The target was UPF0250 protein E2O56_02265 from Pseudomonadota, possibly a single domain of it. Its site combined a helical surface with neighboring strands and loops, and the binder was an antibody Fv.

Target sequence: MSKQESVFEFPCEFPIKVVGKAAPSFQTTIMDIVRRHVPDLTEDSVRSTGSKKGKFVSLTITIVATGREQLDSIYRDLSSCDSVLMAL

Starting design: VH: EVQLVESGGGLVKPGGSLRLSCAASGFTFSEYWMSWVRQTPEKRLEWVATINNGGSTTYFPDSVQGRFTISRDNAKNSLYLQMNSLRAEDTAVYYCARLQMLVSVNGLDSWGQGTTVTVSS VL: DIVMTQTPLSLSVTPGQPASISCKSSQSSVDSEGLSSVNWYLQKPGQSPQLLIYLVSNRFSGVPDRFSGSGSGTDFTLKISRVEAEDVGVYYCLQIHVTLLTFGGGTKVEIK

All structures and effects on binding are a prediction model's plausible guesses, not measurements. Binder residues carry H: or L: for the heavy or light chain, target residues have no prefix, and numbering is sequential along each chain.

Initially, CDR-H3 lay against the helix bearing L71, D72 and Y75, CDR-H2 hydrogen-bonded to S80 and D82, and the light chain covered strand residues V19, L85, M86 and L88. Each step was built on and compared with the reference, the best design so far.

## Step 1: H:S104N + L:E33Q + L:L35V

These replacements in CDR-H3 and CDR-L1 were strongly disfavored by the calculation. H:S104 had hydrogen-bonded to D72 and L:E33 to the K52 backbone, while L:L35 had covered K17, V19, M86 and L88. The variant could not be placed reliably, and no single replacement could be blamed.

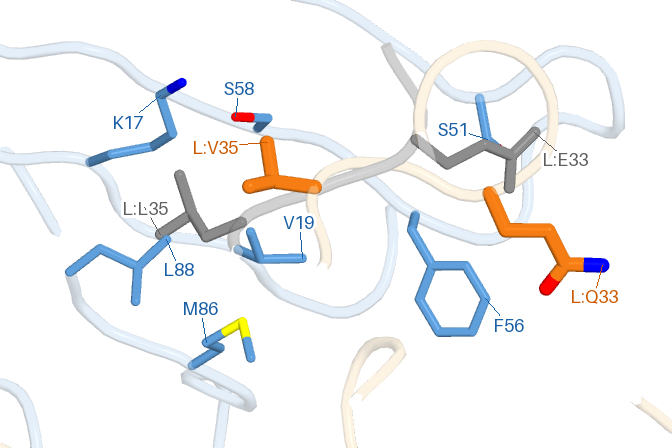
L:L35V and L:E33Q near V19, M86 and L88, with old side chains gray, new ones orange and target residues blue. Throughout, dashed lines are the polar contacts of just the one model drawn; the text counts only contacts that most of the models share.

## Step 2: L:R59Y

This CDR-L2 replacement left predicted affinity about the same. The pose shifted, and a backbone hydrogen bond to Q4 gave way to tyrosine packing against K3, apparently an even trade at the target's N-terminus.

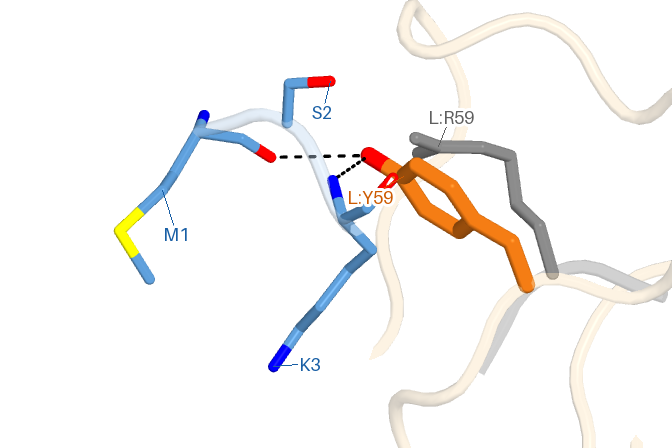
L:R59Y beside M1, S2 and K3.

## Step 3: H:V103K

With lysine at this CDR-H3 position, predicted affinity was far lower. Valine had nestled among F8, F14, L71 and Y75, its backbone bonded to D72. No dependable binding arrangement emerged for the variant, probably because burying a charge in that hydrophobic patch is costly.

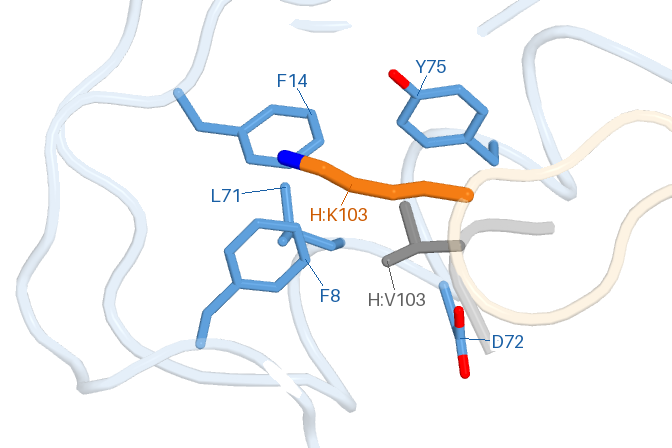
H:V103K laid onto the earlier pose, among F8, F14, L71, D72 and Y75.

## Step 4: L:G34W + L:L35M + L:S36L

The calculation was essentially indifferent to this CDR-L1 combination. Where glycine had made no lasting contact, tryptophan spread across V19, T49 to S51 and F56 to S58. However, L:M35 gave up the leucine's strand packing, L:L36 lost the serine's faint contacts, and L:V98 left V19. Gains and losses may have cancelled.

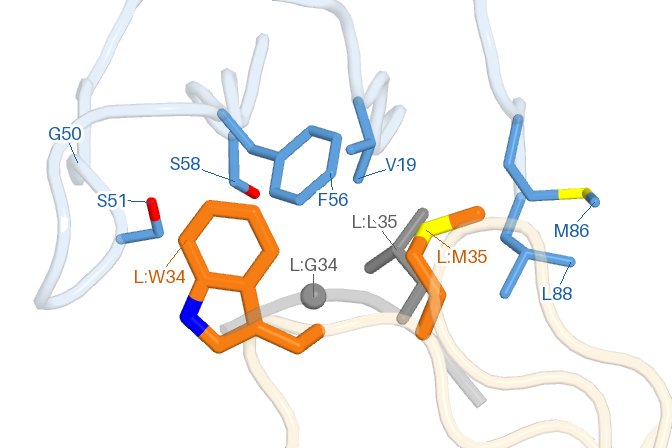
L:G34W and L:L35M with V19, S51, F56, M86 and L88.

## Step 5: L:I96L

Exchanging these isomers in CDR-L3 hardly changed predicted affinity. Both rested against M86, suggesting that this contact accepted either branching pattern. H:W33 also gained packing against S79, but the starting design remained the reference.

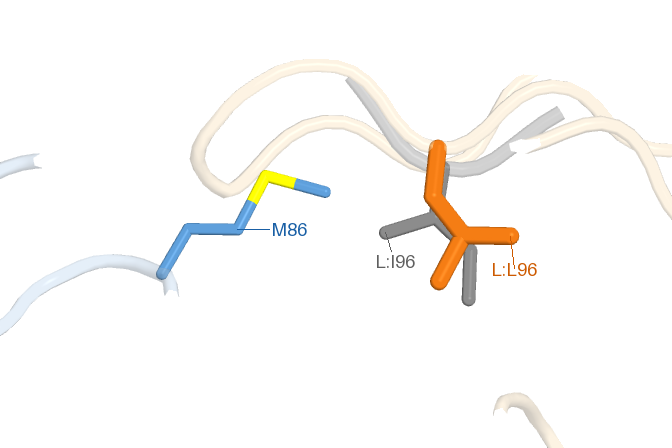
L:I96L next to M86.

## Step 6: H:V103P

Proline in CDR-H3 was predicted to stabilize the complex, and this variant became the reference. It kept the valine's packing on F14 and Y75 but not the contacts with F8, L71 and D72. H:L102 also withdrew from Y75 and R76, and H:S104 lost its backbone bond to D72. These losses did not explain the improvement. Proline may have restrained the loop in a useful shape while staying nonpolar.

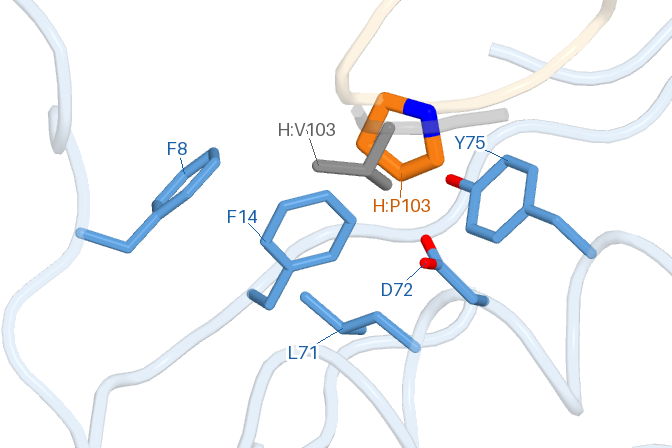
H:V103P with F8, F14, L71, D72 and Y75.

## Step 7: L:S32K

Predicted affinity decreased with this CDR-L1 replacement. Serine had only grazed T49, and lysine found no steady partner, while L:I96 lost its packing against M86. That loss, or a positive charge near K52, may have been responsible.

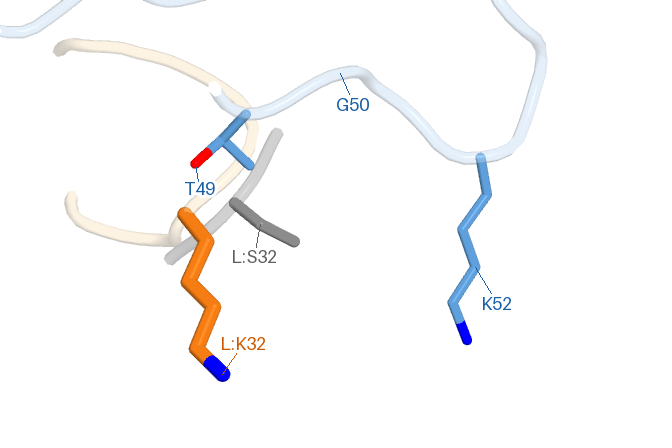
L:S32K near T49, G50 and K52.

## Step 8: L:D31E

Lengthening this CDR-L1 acid was neither favored nor disfavored by the calculation. Neither side chain engaged the target consistently. Elsewhere, CDR-H3 gained contacts with D72, Y75 and S79, while the reference's salt bridge from H:E31 to R76 and packing of L:V98 against F56 disappeared.

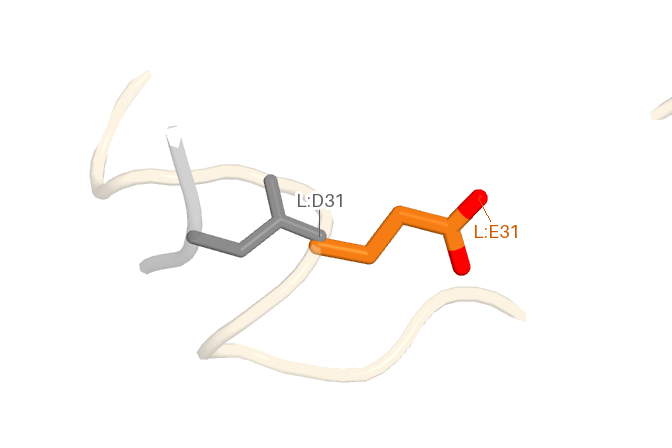
L:D31E, with no target residue close enough to draw.

## Step 9: H:P103D + L:L35Y + L:T99A

Together, these replacements were predicted to destabilize the complex severely. The old residues had met F14 and Y75 from CDR-H3, the strands around V19 from CDR-L1, and L85 from CDR-L3. The variant had no trustworthy pose. As with lysine in step 3, charge at H:103 was a likely culprit, although the aspartate was not tested alone.

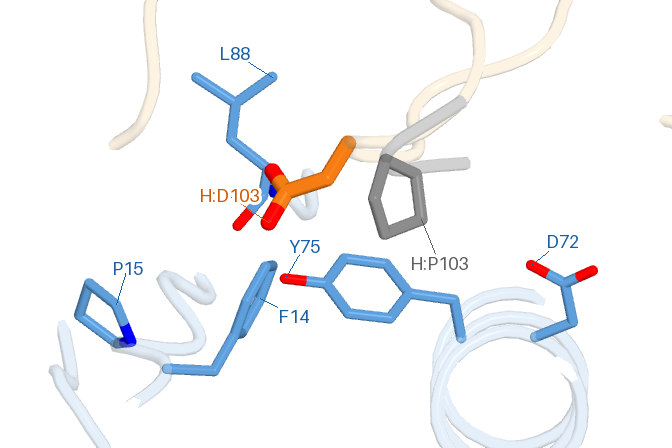
H:P103D laid onto the earlier pose, near F14, D72 and Y75.

## Step 10: H:W33H + L:S36V + L:T99M

This variant was far inferior by the score. In CDR-H1, H:W33 had bonded to the S79 backbone and packed against S79 and L85, whereas the smaller histidine merely brushed S79. L:M99 kept little of the threonine's contact with L85, and L:36 stayed marginal. H:L102 regained Y75, but the salt bridge to R76 broke. Uncovering L85 from both chains plausibly contributed.

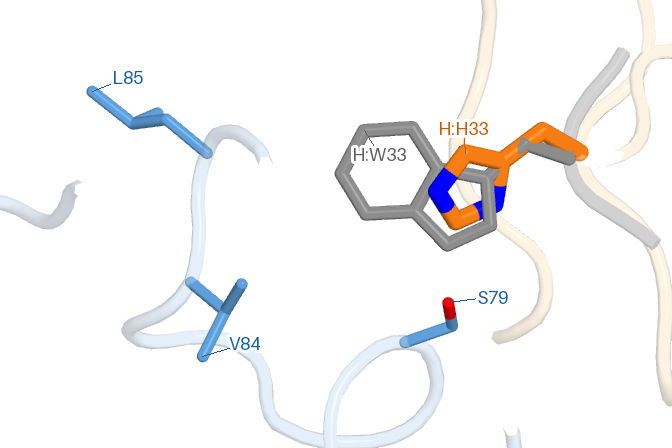
H:W33H beside S79, V84 and L85.

## Step 11: L:S32E

An acid at this CDR-L1 position left predicted affinity essentially unchanged. Glutamate skimmed S51 and K52 instead of T49, while H:M101 gained S79 and L:L35 lost K17. Taken with step 7, this suggested that the rim near K52 tolerated negative charge better than positive, without rewarding it.

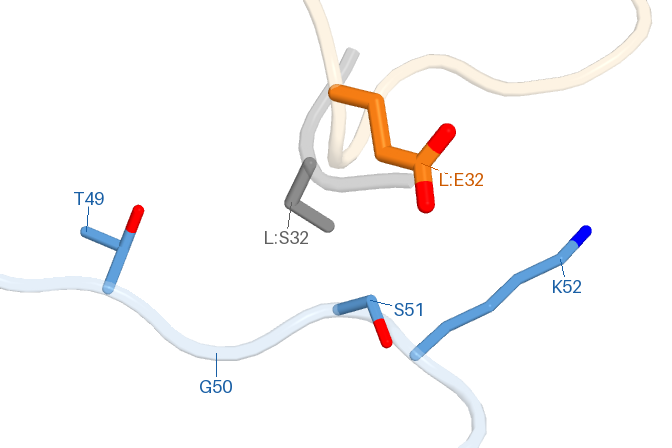
L:S32E near T49, S51 and K52.

## Step 12: H:N53T + H:T57E + H:L99Y

Predicted affinity increased greatly, and all three replacements entered the reference. In CDR-H2, H:T53 gave up the asparagine's hydrogen bond to S80, and H:E57 touched D82 as lightly as threonine had. In CDR-H3, neither leucine nor tyrosine at H:99 held a steady target contact.

The gains lay elsewhere: H:M101 packed against S79 and H:N106 bonded to the A87 backbone, although L:L35 left K17. The replacements may have reseated the loops indirectly, but their own contacts did not explain the result, and none could be credited individually.

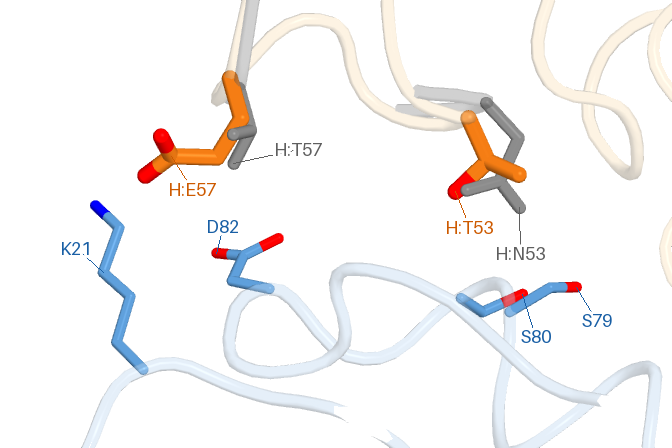
H:N53T and H:T57E with K21, S79, S80 and D82.

## Step 13: H:W33H + L:G34D + L:V98W

The calculation heavily disfavored this set. Histidine preserved the S79 and L85 contacts this time, L:D34 engaged K17, and L:W98 in CDR-L3 left L85 to spread over the surface around F56. The pose shifted, however. H:N52 and H:S56 lost their original bonds to D82, and the R76 salt bridge opened. New contacts, including H:N52 with the D82 backbone and H:E57 with K21 and L85, apparently did not compensate.

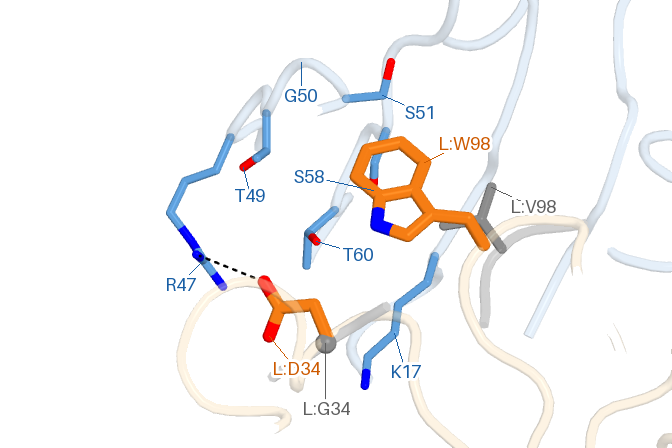
L:V98W and L:G34D near K17, G50, S51 and S58, with the old binder laid onto the new pose.

## Step 14: H:T53H + H:E57W + H:Y59L

Predicted affinity was much lower after these CDR-H2 replacements. H:H53 and H:W57 turned glancing contacts into bonds to the S80 and D82 backbones, and the tryptophan reached L85. Meanwhile, H:L59 lost the tyrosine's packing against L85, H:N52 released D82, and H:E31 released R76. The bulkier residues may have displaced a better-fitting polar network.

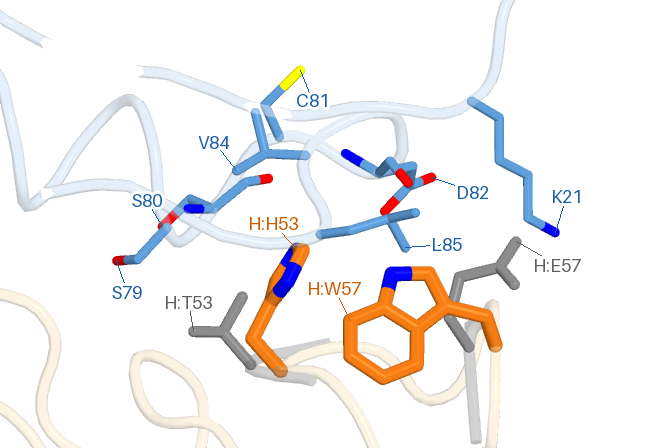
H:T53H and H:E57W beside S80, D82 and L85.

## Step 15: L:D31Y

Tyrosine in CDR-L1 was about level with the reference by the score. Aspartate had lightly touched K52, and the ring made no persistent contact. As in step 8, this position seemed to contribute little.

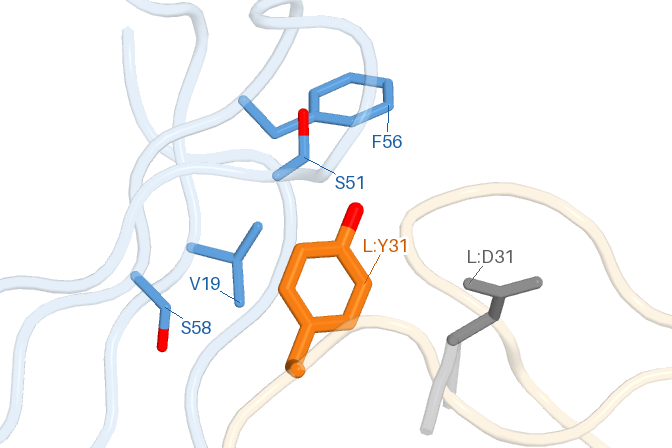
L:D31Y near V19, S51, F56 and S58, with the old binder laid onto the new pose.

## Step 16: L:S37T

Adding a methyl group here in CDR-L1 had no clear effect on predicted affinity. Threonine packed against L88, where serine had only skirted M86 and L88. That small nonpolar gain was apparently insufficient, and the reference stood.

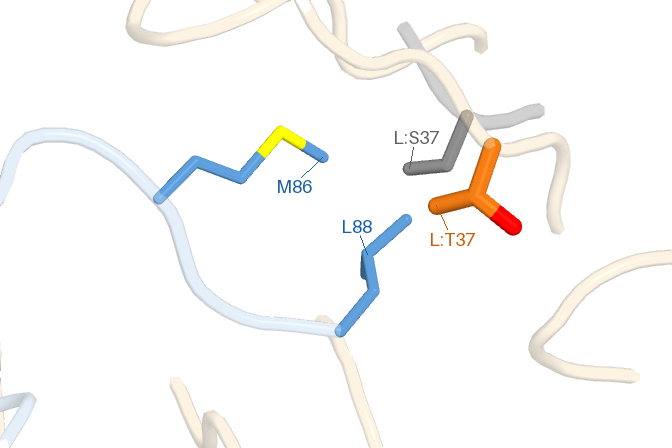
L:S37T next to M86 and L88.

## Step 17: H:N52Y + H:T53S + H:L102F

These CDR-H2 and CDR-H3 replacements sharply decreased predicted affinity. H:Y52 exchanged the D82 hydrogen bond for contacts with L85, while H:53 remained peripheral. H:F102 left D72 for F14, Y75 and L88. In the shifted pose, H:P103 lost F14 and met R68, H:W33 lost L85, and H:N106 lost its bond to A87. The new rings seem to have competed for surfaces their neighbors already occupied.

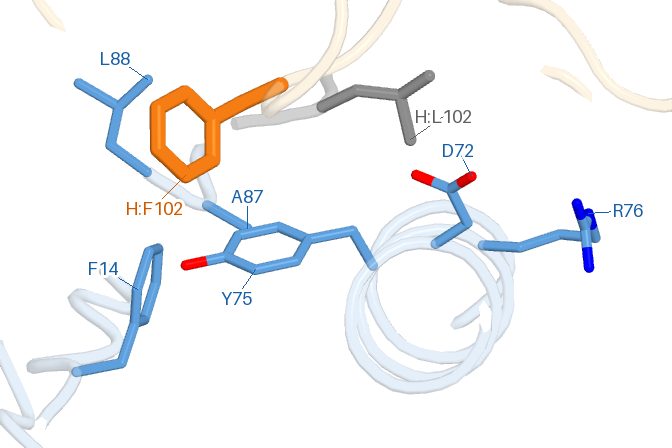
H:L102F among F14, D72, Y75 and L88.

## The resulting design

The best design was the reference from step 12, carrying H:N53T + H:T57E + H:L99Y + H:V103P. It was far superior to the start by the score, and its interface was predicted with confidence.

Final design: VH: EVQLVESGGGLVKPGGSLRLSCAASGFTFSEYWMSWVRQTPEKRLEWVATINTGGSETYFPDSVQGRFTISRDNAKNSLYLQMNSLRAEDTAVYYCARYQMLPSVNGLDSWGQGTTVTVSS VL: DIVMTQTPLSLSVTPGQPASISCKSSQSSVDSEGLSSVNWYLQKPGQSPQLLIYLVSNRFSGVPDRFSGSGSGTDFTLKISRVEAEDVGVYYCLQIHVTLLTFGGGTKVEIK

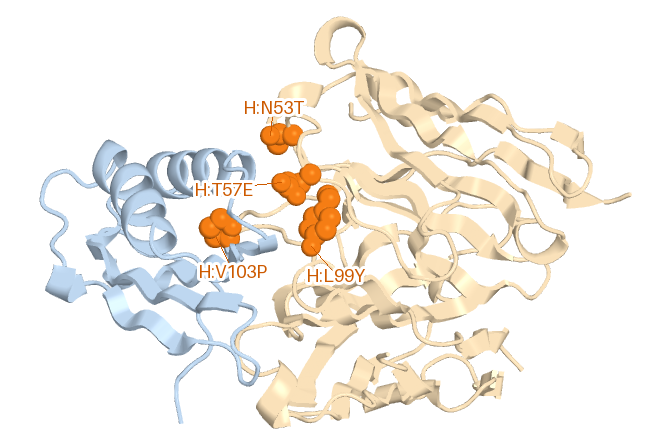
The whole final complex, with the target pale blue, the binder pale orange and side chains that differ from the start as orange spheres.

Against this target, the predictions favored a compact nonpolar residue at H:103 facing F14, L71 and Y75, with proline the best of those tried. The preferred interface surrounded L85 with aromatic H:W33 and H:Y59 and the smaller L:V98 and L:T99, while hydrophobic H:M101, L:I96 and L:L35 covered M86 and V19. Short polar side chains supplied hydrogen bonds, H:N52 and H:S56 to D82 and H:N106 to the A87 backbone, and acidic H:E31 paired with R76. H:T53, H:E57 and H:Y99 were favored as a set.

The predictions argued against charge at H:103, lysine at L:32, and combinations that shrank H:W33 or disturbed the bonds to D82. Extra aromatic contact brought no predicted gain when it came at the expense of existing interactions.